# Reshaping a minibinder's interface with ribosomal protein uL22

The site on uL22, a protein of the bacterial large ribosomal subunit, poses a mixed chemical problem. Its helices set hydrophobic side chains among charged and polar ones, while an adjoining acidic loop exposes its backbone. A binder has to cover the greasy parts without leaving polar groups buried and unpaired.

Target sequence: MDSRAVTRYISQSSRKIRKTLALVKGKNVDHALNILHFSKEKAATVIEKTLRSALSNLMQGEEGQDVSADSVTIKEAFVNGGPVQKRFRARAQGRAARIRRPSSHLTIVITDGKN

Starting design, a 94-residue helical minibinder: SPELVEEVEDTLDNLAKMRRRAEGVEGFPEELFKQFDEFDKRLKELKEMIEKEAGSYEELREKVFALWKETFRFLLKAFKVVRRGRREARARHQ

Here is the predicted structure of the unmutated complex.
């Protein structure tokens, strides 16, 4: 059985998130959680929270099939770019300047080894 | 630290939800209900430690992570038994 969680509007670039996400793709969830917990990367926190949400979802709605006893694994993990927030910063002489703030959407799919 | 308290409360919620599902399963093992009670007690004790600031943030963060992992492993075990019980109940209605 598969479970999915999505965290949207993350205030980090998709590039930064993908860099950290590569460390845990395809791994056993227990191992991935250890990697993320001890990581110093900012992106590790949002990845861990999204993974924990997918685990909670797995246990809420699934019926009728045995869960694989040995492991739950990360089947898919990917990031899409979200809307770029455009902000104005006040400057001397009344001129505003635009700055760009990236946003991202993170999706994690976990599986117990059964389709 | 309100983040750590929130993590423990979320874990307690997940534990309680699974216990209610287990209570709906005919013949659910009594030893697993005892484990539900044990984890509930341990999580509540840890919550009190966090609220009283009985340790550094780093020490409490590690305790929360370790207990969450133990609880998660138990919840997967309990979930397997719940799913098997539901599958067996549905087979009897056919």
């Amino acid at each position: 059985m598969d479970s999915r969680a999505v965290t949207r509007y993350i205030s980090q670039s998709s590039r930064k998130i993908r860099k950290t996400l590569a460390l845990v793709k395809g791994k056993n969830v227990d191992h991935a959680l250890n990697i993320l917990h001890f990581s110093k990367e900012k992106a590790a926190t949002v990845i861990e929270k999204t993974l924990r949400s997918a685990l909670s979802n797995l246990m809420q709605g699934e019926e009728g099939q045995d869960v694989s006893a040995d492991s739950v694994t990360i089947k898919e993990a990917f990031v899409n770019g979200g809307p770029v927030q455009k902000r104005f910063r006040a400057r001397a002489q009344g001129r505003a300047a635009r700055i760009r703030r990236p946003s991202s959407h993170l999706t994690i799919v976990i599986t117990d080894g059964k389709n | 630290s309100p983040e750590l308290v929130e993590e423990v409360e979320d874990t307690l919620d997940n534990l309680a939800k699974m216990r209610r599902r287990a209570e709906g399963v005919e013949g659910f093992p009594e030893e697993l209900f005892k484990q539900f009670d044990e984890f509930d007690k341990r999580l509540k004790e840890l919550k009190e430690m966090i609220e009283k600031e009985a340790g550094s943030y780093e020490e409490l963060r590690e305790k929360v992570f370790a207990l969450w992992k133990e609880t998660f492993r138990f919840l997967l075990k309990a979930f397997k038994v719940v799913r098997r019980g539901r599958r067996e109940a549905r087979a009897r209605h056919q």

Every structure and every change in binding here is a computational prediction, unconfirmed by measurement. Each candidate is made from the best design so far, called the reference, and compared with it.

At the start, binder helix 3 runs from target H37, past L33, L55 and M59, to the loop around D66. Helix 1 adds polar contacts alongside.

## F65Y

As for F65Y, the binder is predicted to bind about as well as before. F65, on helix 3, rests against target L33 and H37. Tyrosine keeps H37 and trades the L33 packing for a hydrogen bond to target N34, while binder F79 loses touch with target V67. The exchange seems even, and F65 stays.

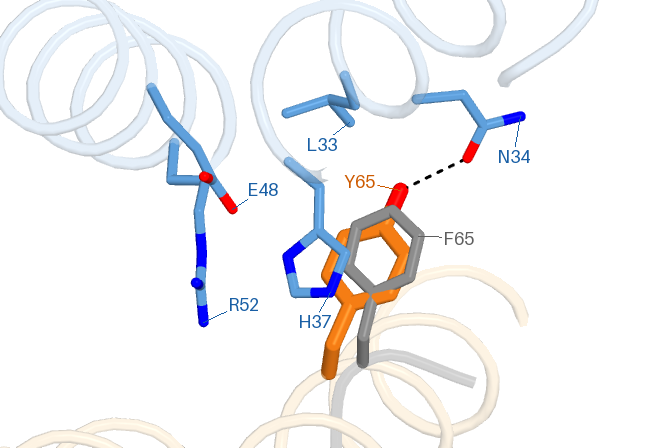
F65Y near target L33, N34 and H37, with the old side chain gray, the new one orange and target residues blue. Throughout, dashed lines are the polar contacts of just the one model drawn; the description keeps to bonds found in a majority of the models.

## E7K

For the E7K variant, the computed strength of binding persists. E7, on helix 1, forms a salt bridge with target R52. Lysine pairs with target E48 instead and still meets R52 through packing and a backbone hydrogen bond. Having both charges nearby probably lets the target accommodate the reversal. The reference stands.

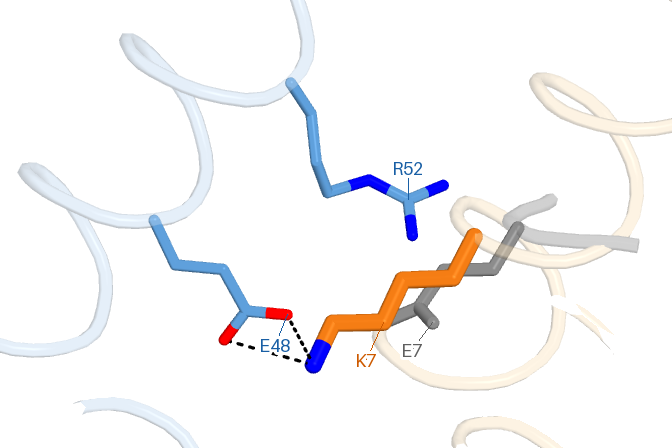
E7K with target E48 and R52.

## R90E

The model says R90E leaves binding intact. Near the end of helix 3, neither side chain makes a lasting target contact, which may explain the indifference to charge. Binder F79 loses its contact with target V67, and the substitution is not kept.

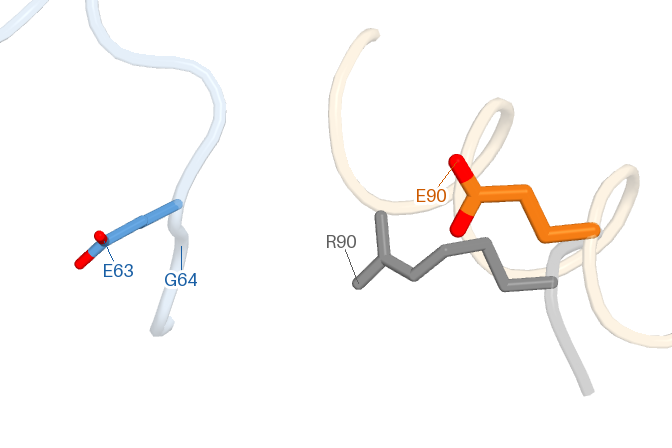
R90E with target E63 and G64.

## R84H

Binding-wise, the R84H variant is predicted to be unchanged. Neither residue steadily engages the target from this helix 3 position. Binder F65 gains contact with target N34 without evident benefit, so R84 remains.

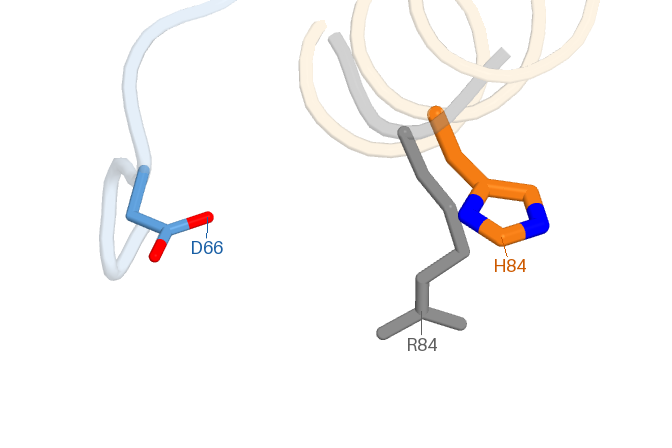
R84H with target D66.

## R87Y

With R87Y introduced, the predicted affinity holds steady. R87, late in helix 3, has a salt bridge to target D66, whereas tyrosine finds no stable partner. Binder F79 also parts from target V67. An exposed ion pair competes with water, so this one may be worth little. The reference keeps R87.

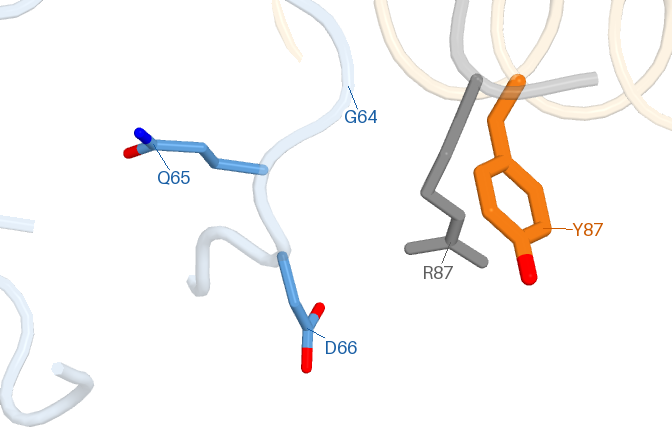
R87Y with target G64, Q65 and D66.

## K69Q+F72V+R86G

The model flags K69Q+F72V+R86G as probably looser than the reference. On helix 3, K69 pairs with target D30 and hydrogen-bonds to N34, F72 covers target L55 and M59, and R86 has no steady partner. The candidate cannot be placed reliably, so its contacts are unknown. Lost charge, reduced hydrophobic bulk or a helix-loosening glycine could each contribute. The set is dropped.

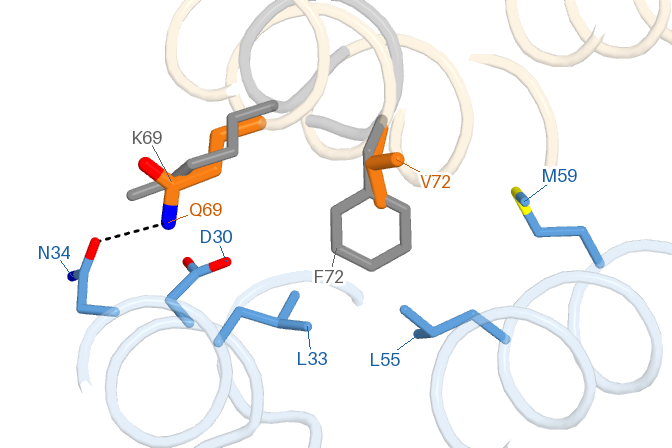
K69Q and F72V with target D30, N34, L55 and M59.

## F72W

As for F72W, the modelled binder ends up binding about as well as before. Tryptophan preserves the packing against target L55 and M59 and also reaches S56. There appears to be room for a larger ring but no reward for it, so F72 stays.

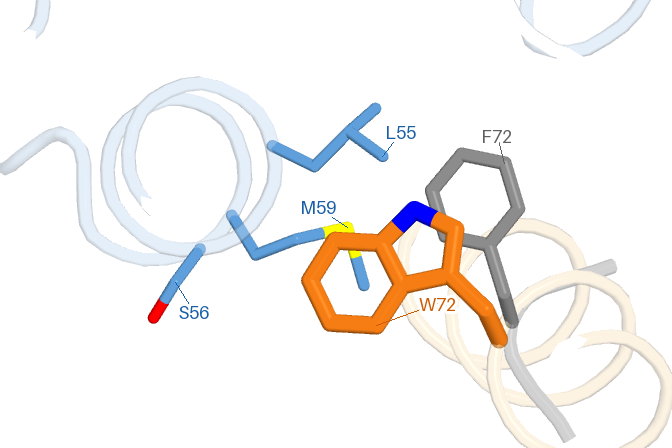
F72W with target L55, S56 and M59.

## F65T

For the F65T variant, the predicted strength of binding shrinks, and no dependable bound arrangement emerges. Short, branched threonine probably cannot cover target L33 and H37 as phenylalanine does. Since tyrosine is tolerated, the ring seems to be what matters. The reference stands.

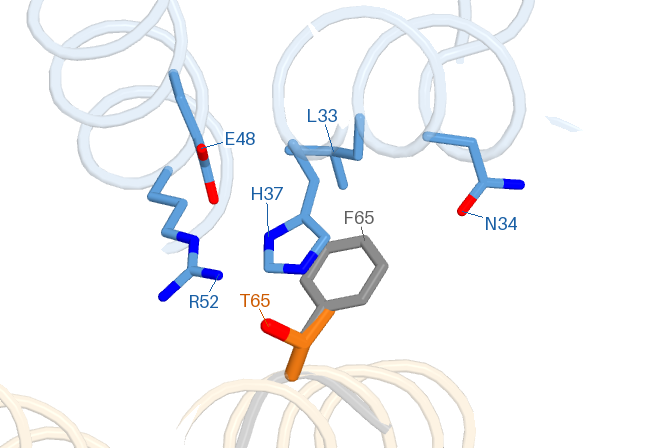
F65T laid onto the earlier design's pose, with target L33, N34 and H37.

## E62Y

The model says E62Y leaves the interface about as strong. Binder E62, early in helix 3, lies against target H37 and hydrogen-bonds to it, while tyrosine leans on target F38 instead. Elsewhere, binder F65 gains target N34, but binder N14, W68 and F79 lose target S56, L55 and V67, respectively. The new packing may offset these losses. E62 is retained.

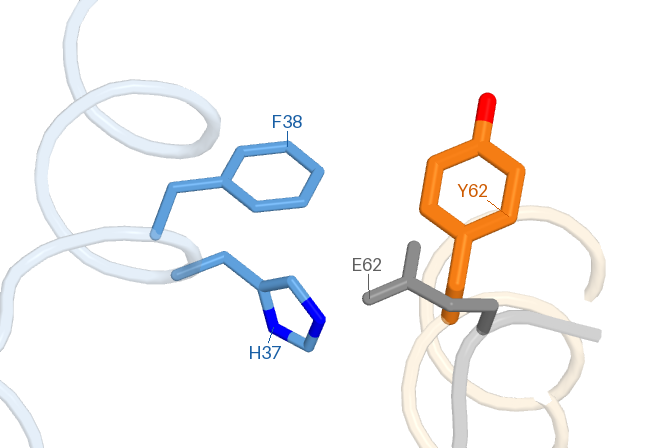
Binder E62Y with target H37 and F38.

## R87K

In predicted binding, the R87K variant is unchanged. Lysine keeps the positive charge but does not sustain the salt bridge to target D66. As with tyrosine, this suggests that the bridge is dispensable. The reference is unaltered.

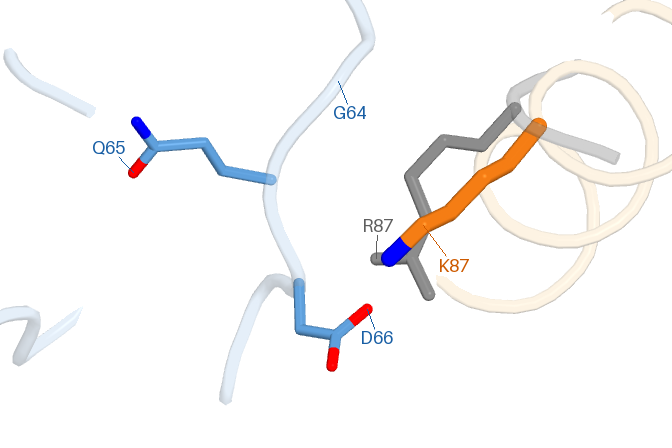
R87K with target G64, Q65 and D66.

## W68D

With W68D introduced, the computed affinity falls. W68, on helix 3, lies against target L33, R52 and L55, whereas the aspartate variant yields no trustworthy pose. A short carboxylate likely leaves the leucines uncovered and is costly to bury, even near an arginine. The candidate is discarded.

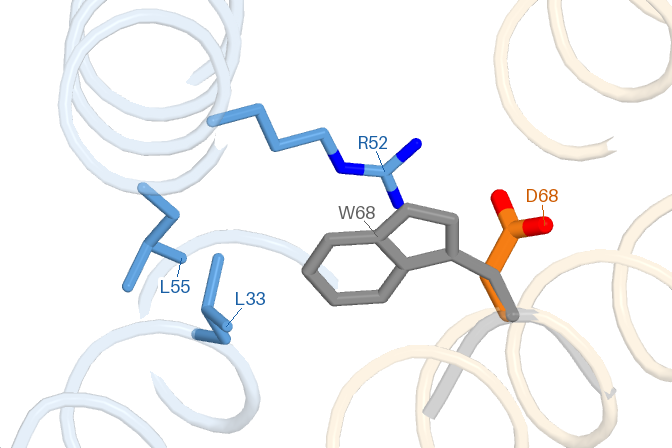
W68D laid onto the earlier design's pose, with target L33, R52 and L55.

## F79M

The model flags F79M as probably tighter than the reference. F79, on helix 3, touches target M59 and V67, and methionine keeps only M59. Binder F65 gains target N34, while binder L76 loses target M59. A flexible chain may fit more comfortably than a rigid ring, though the contacts alone do not explain the gain. This candidate becomes the reference.

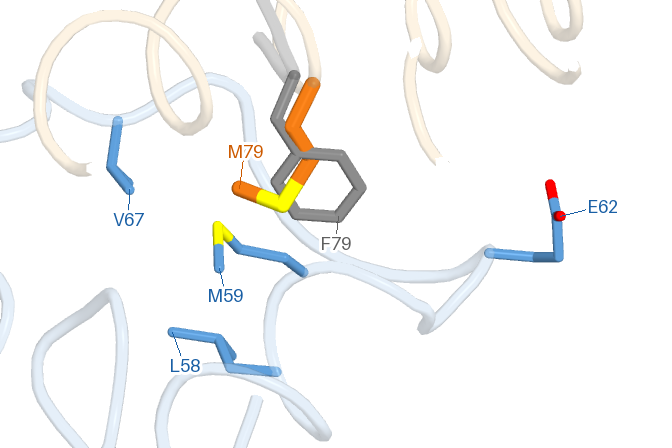
F79M with target L58, M59, E62 and V67.

## R21K+L32F+K69L

As for R21K+L32F+K69L, the binder is expected to bind worse. In the current reference, R21 on helix 1 hydrogen-bonds to the backbone of target M59 and G61 and pairs with target E62. Lysine, lacking arginine's broad donor group, keeps only the M59 bond. Binder L69 loses the hydrogen bond to target N34 and merely grazes that area, while position 32, on helix 2, has no steady contact either way. The polar losses are plausible causes but cannot be separated. None is carried forward.

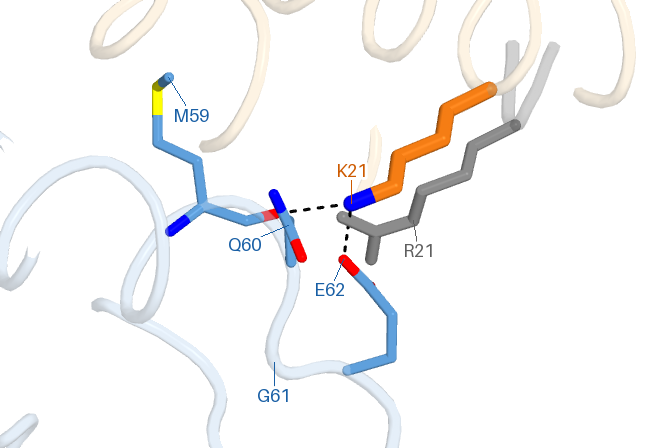
R21K with target M59, G61 and E62.

## E9D+E30D+F72M

For the E9D+E30D+F72M variant, the modelled strength of binding shrinks. Binder positions 9 and 30, on helices 1 and 2, have no lasting target contact before or after. M72 keeps target M59 but loses L55, and binder L76 regains M59. Uncovering L55 may hurt, as may aspartate's weaker helix preference. The reference stands.

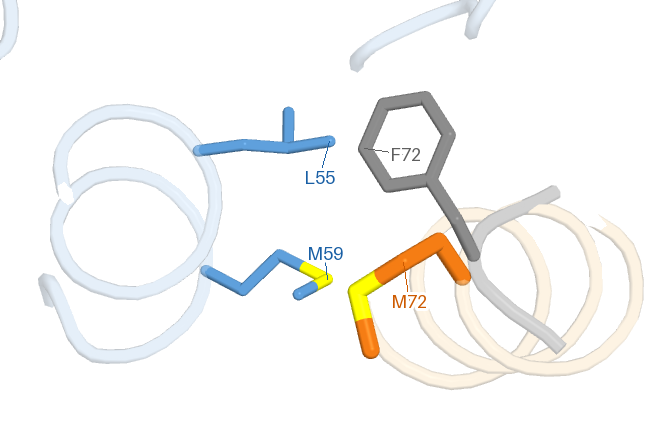
F72M with target L55 and M59.

## E62V

The model says E62V greatly weakens the interface. In this reference, binder E62 hydrogen-bonds to target H37 and rests against both H37 and F38, whereas valine only brushes F38. Tyrosine lacks that bond too and is tolerated in the earlier reference, so lost reach and packing are the likelier explanation. E62 stays.

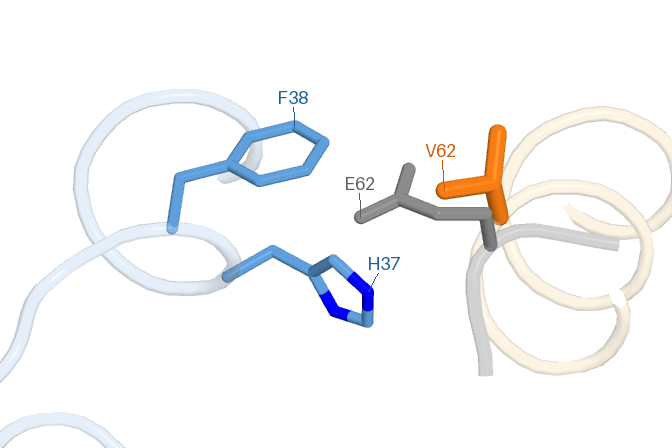
Binder E62V with target H37 and F38.

## W68Y

Binding-wise, the W68Y variant is predicted to be greatly improved. Tyrosine keeps tryptophan's packing against target L33 and R52 and gives up L55. No new contact explains so large a gain, though a smaller ring might let the helix settle better. W68Y joins F79M in the reference.

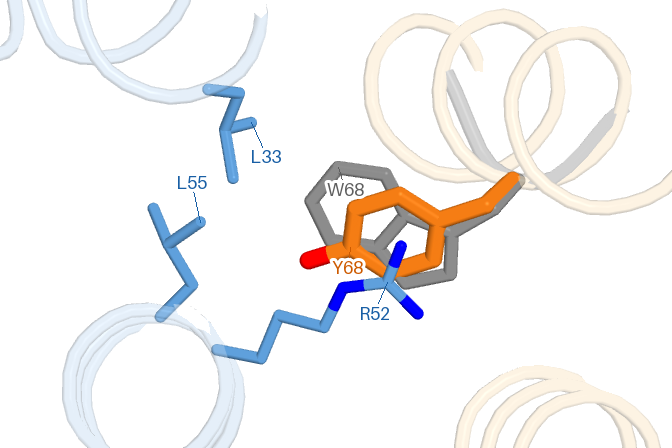
W68Y with target L33, R52 and L55.

## F72L+K80S+R83W

With F72L+K80S+R83W introduced on helix 3, the predicted affinity rises. L72 still covers target L55 and M59, shedding a contact that F72 makes with A69 in this reference. S80 touches target D66 as lysine does and adds a hydrogen bond to the V67 backbone. R83 bonds to the backbone of target L58, G61 and E63, whereas tryptophan keeps the G61 bond, spreads along G61 through Q65 and reaches M1.

Binder L76 also regains target M59, and binder R86 and R87 bond to the backbone of target E62 and G64, respectively. A closer fit to the loop is a plausible cause, but no single substitution can take the credit. All three enter the reference.

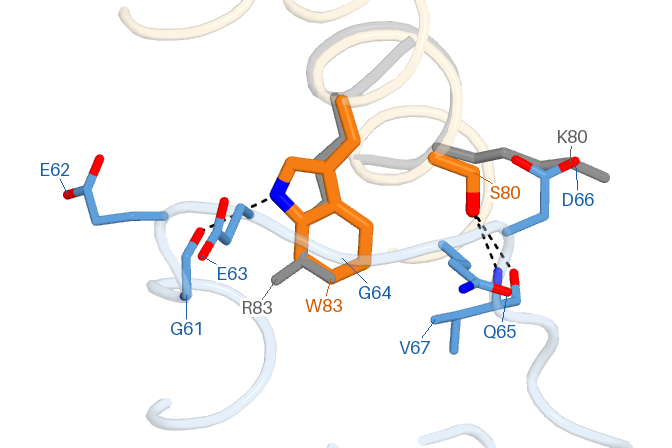
R83W and K80S with the target loop from G61 to V67.

## E62N+R73Y+S80H

The model flags E62N+R73Y+S80H as probably looser than the reference. Binder N62 keeps the hydrogen bond to target H37 but loses the packing. R73, also on helix 3, forms salt bridges with target D30 and D70 and touches A69, while neutral tyrosine only hydrogen-bonds to and rests against D30. H80 loses the bond to target V67 and scarcely meets D66. Binder W83 trades target G61 for D66, and binder R84 loses a salt bridge to D66. Any of these losses could contribute, and the set is dropped.

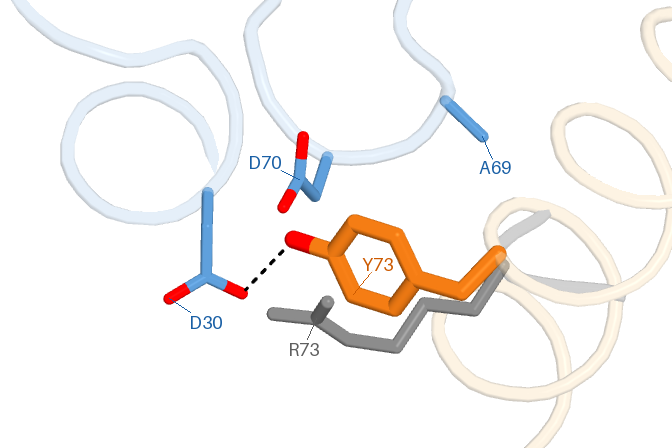
R73Y with target D30, A69 and D70.

## W68Y+F72L+F79M+K80S+R83W

The best design combines these five substitutions and is predicted to bind far better than the start.

Final sequence: SPELVEEVEDTLDNLAKMRRRAEGVEGFPEELFKQFDEFDKRLKELKEMIEKEAGSYEELREKVFALYKETLRFLLKAMSVVWRGRREARARHQ

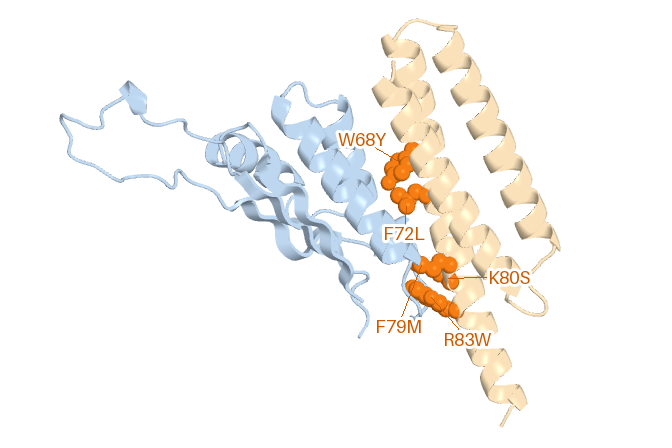
The final complex, with the target pale blue, the binder pale orange and side chains that differ from the start as orange spheres.

## What the predictions favor

The predictions favor a hydrophobic stripe on binder helix 3 in which fit matters more than size. Position 65 suits phenylalanine or tyrosine against target H37, and position 68 does best with tyrosine against target L33 and R52. Position 72 appears to need a hydrophobe spanning target L55 and M59, and position 79 prefers methionine to phenylalanine.

At the edges, binder position 62 favors a side chain long enough to lie against target H37 or F38. Grouped substitutions give less certain support to binder S80 and W83 along the loop, and to keeping binder R21, K69 and R73 as polar partners. Binder positions 7, 84, 87 and 90 tolerate the changes tried in the starting design. The clearest things to avoid are short replacements at the main binder contacts: valine at 62, threonine at 65 and aspartate at 68.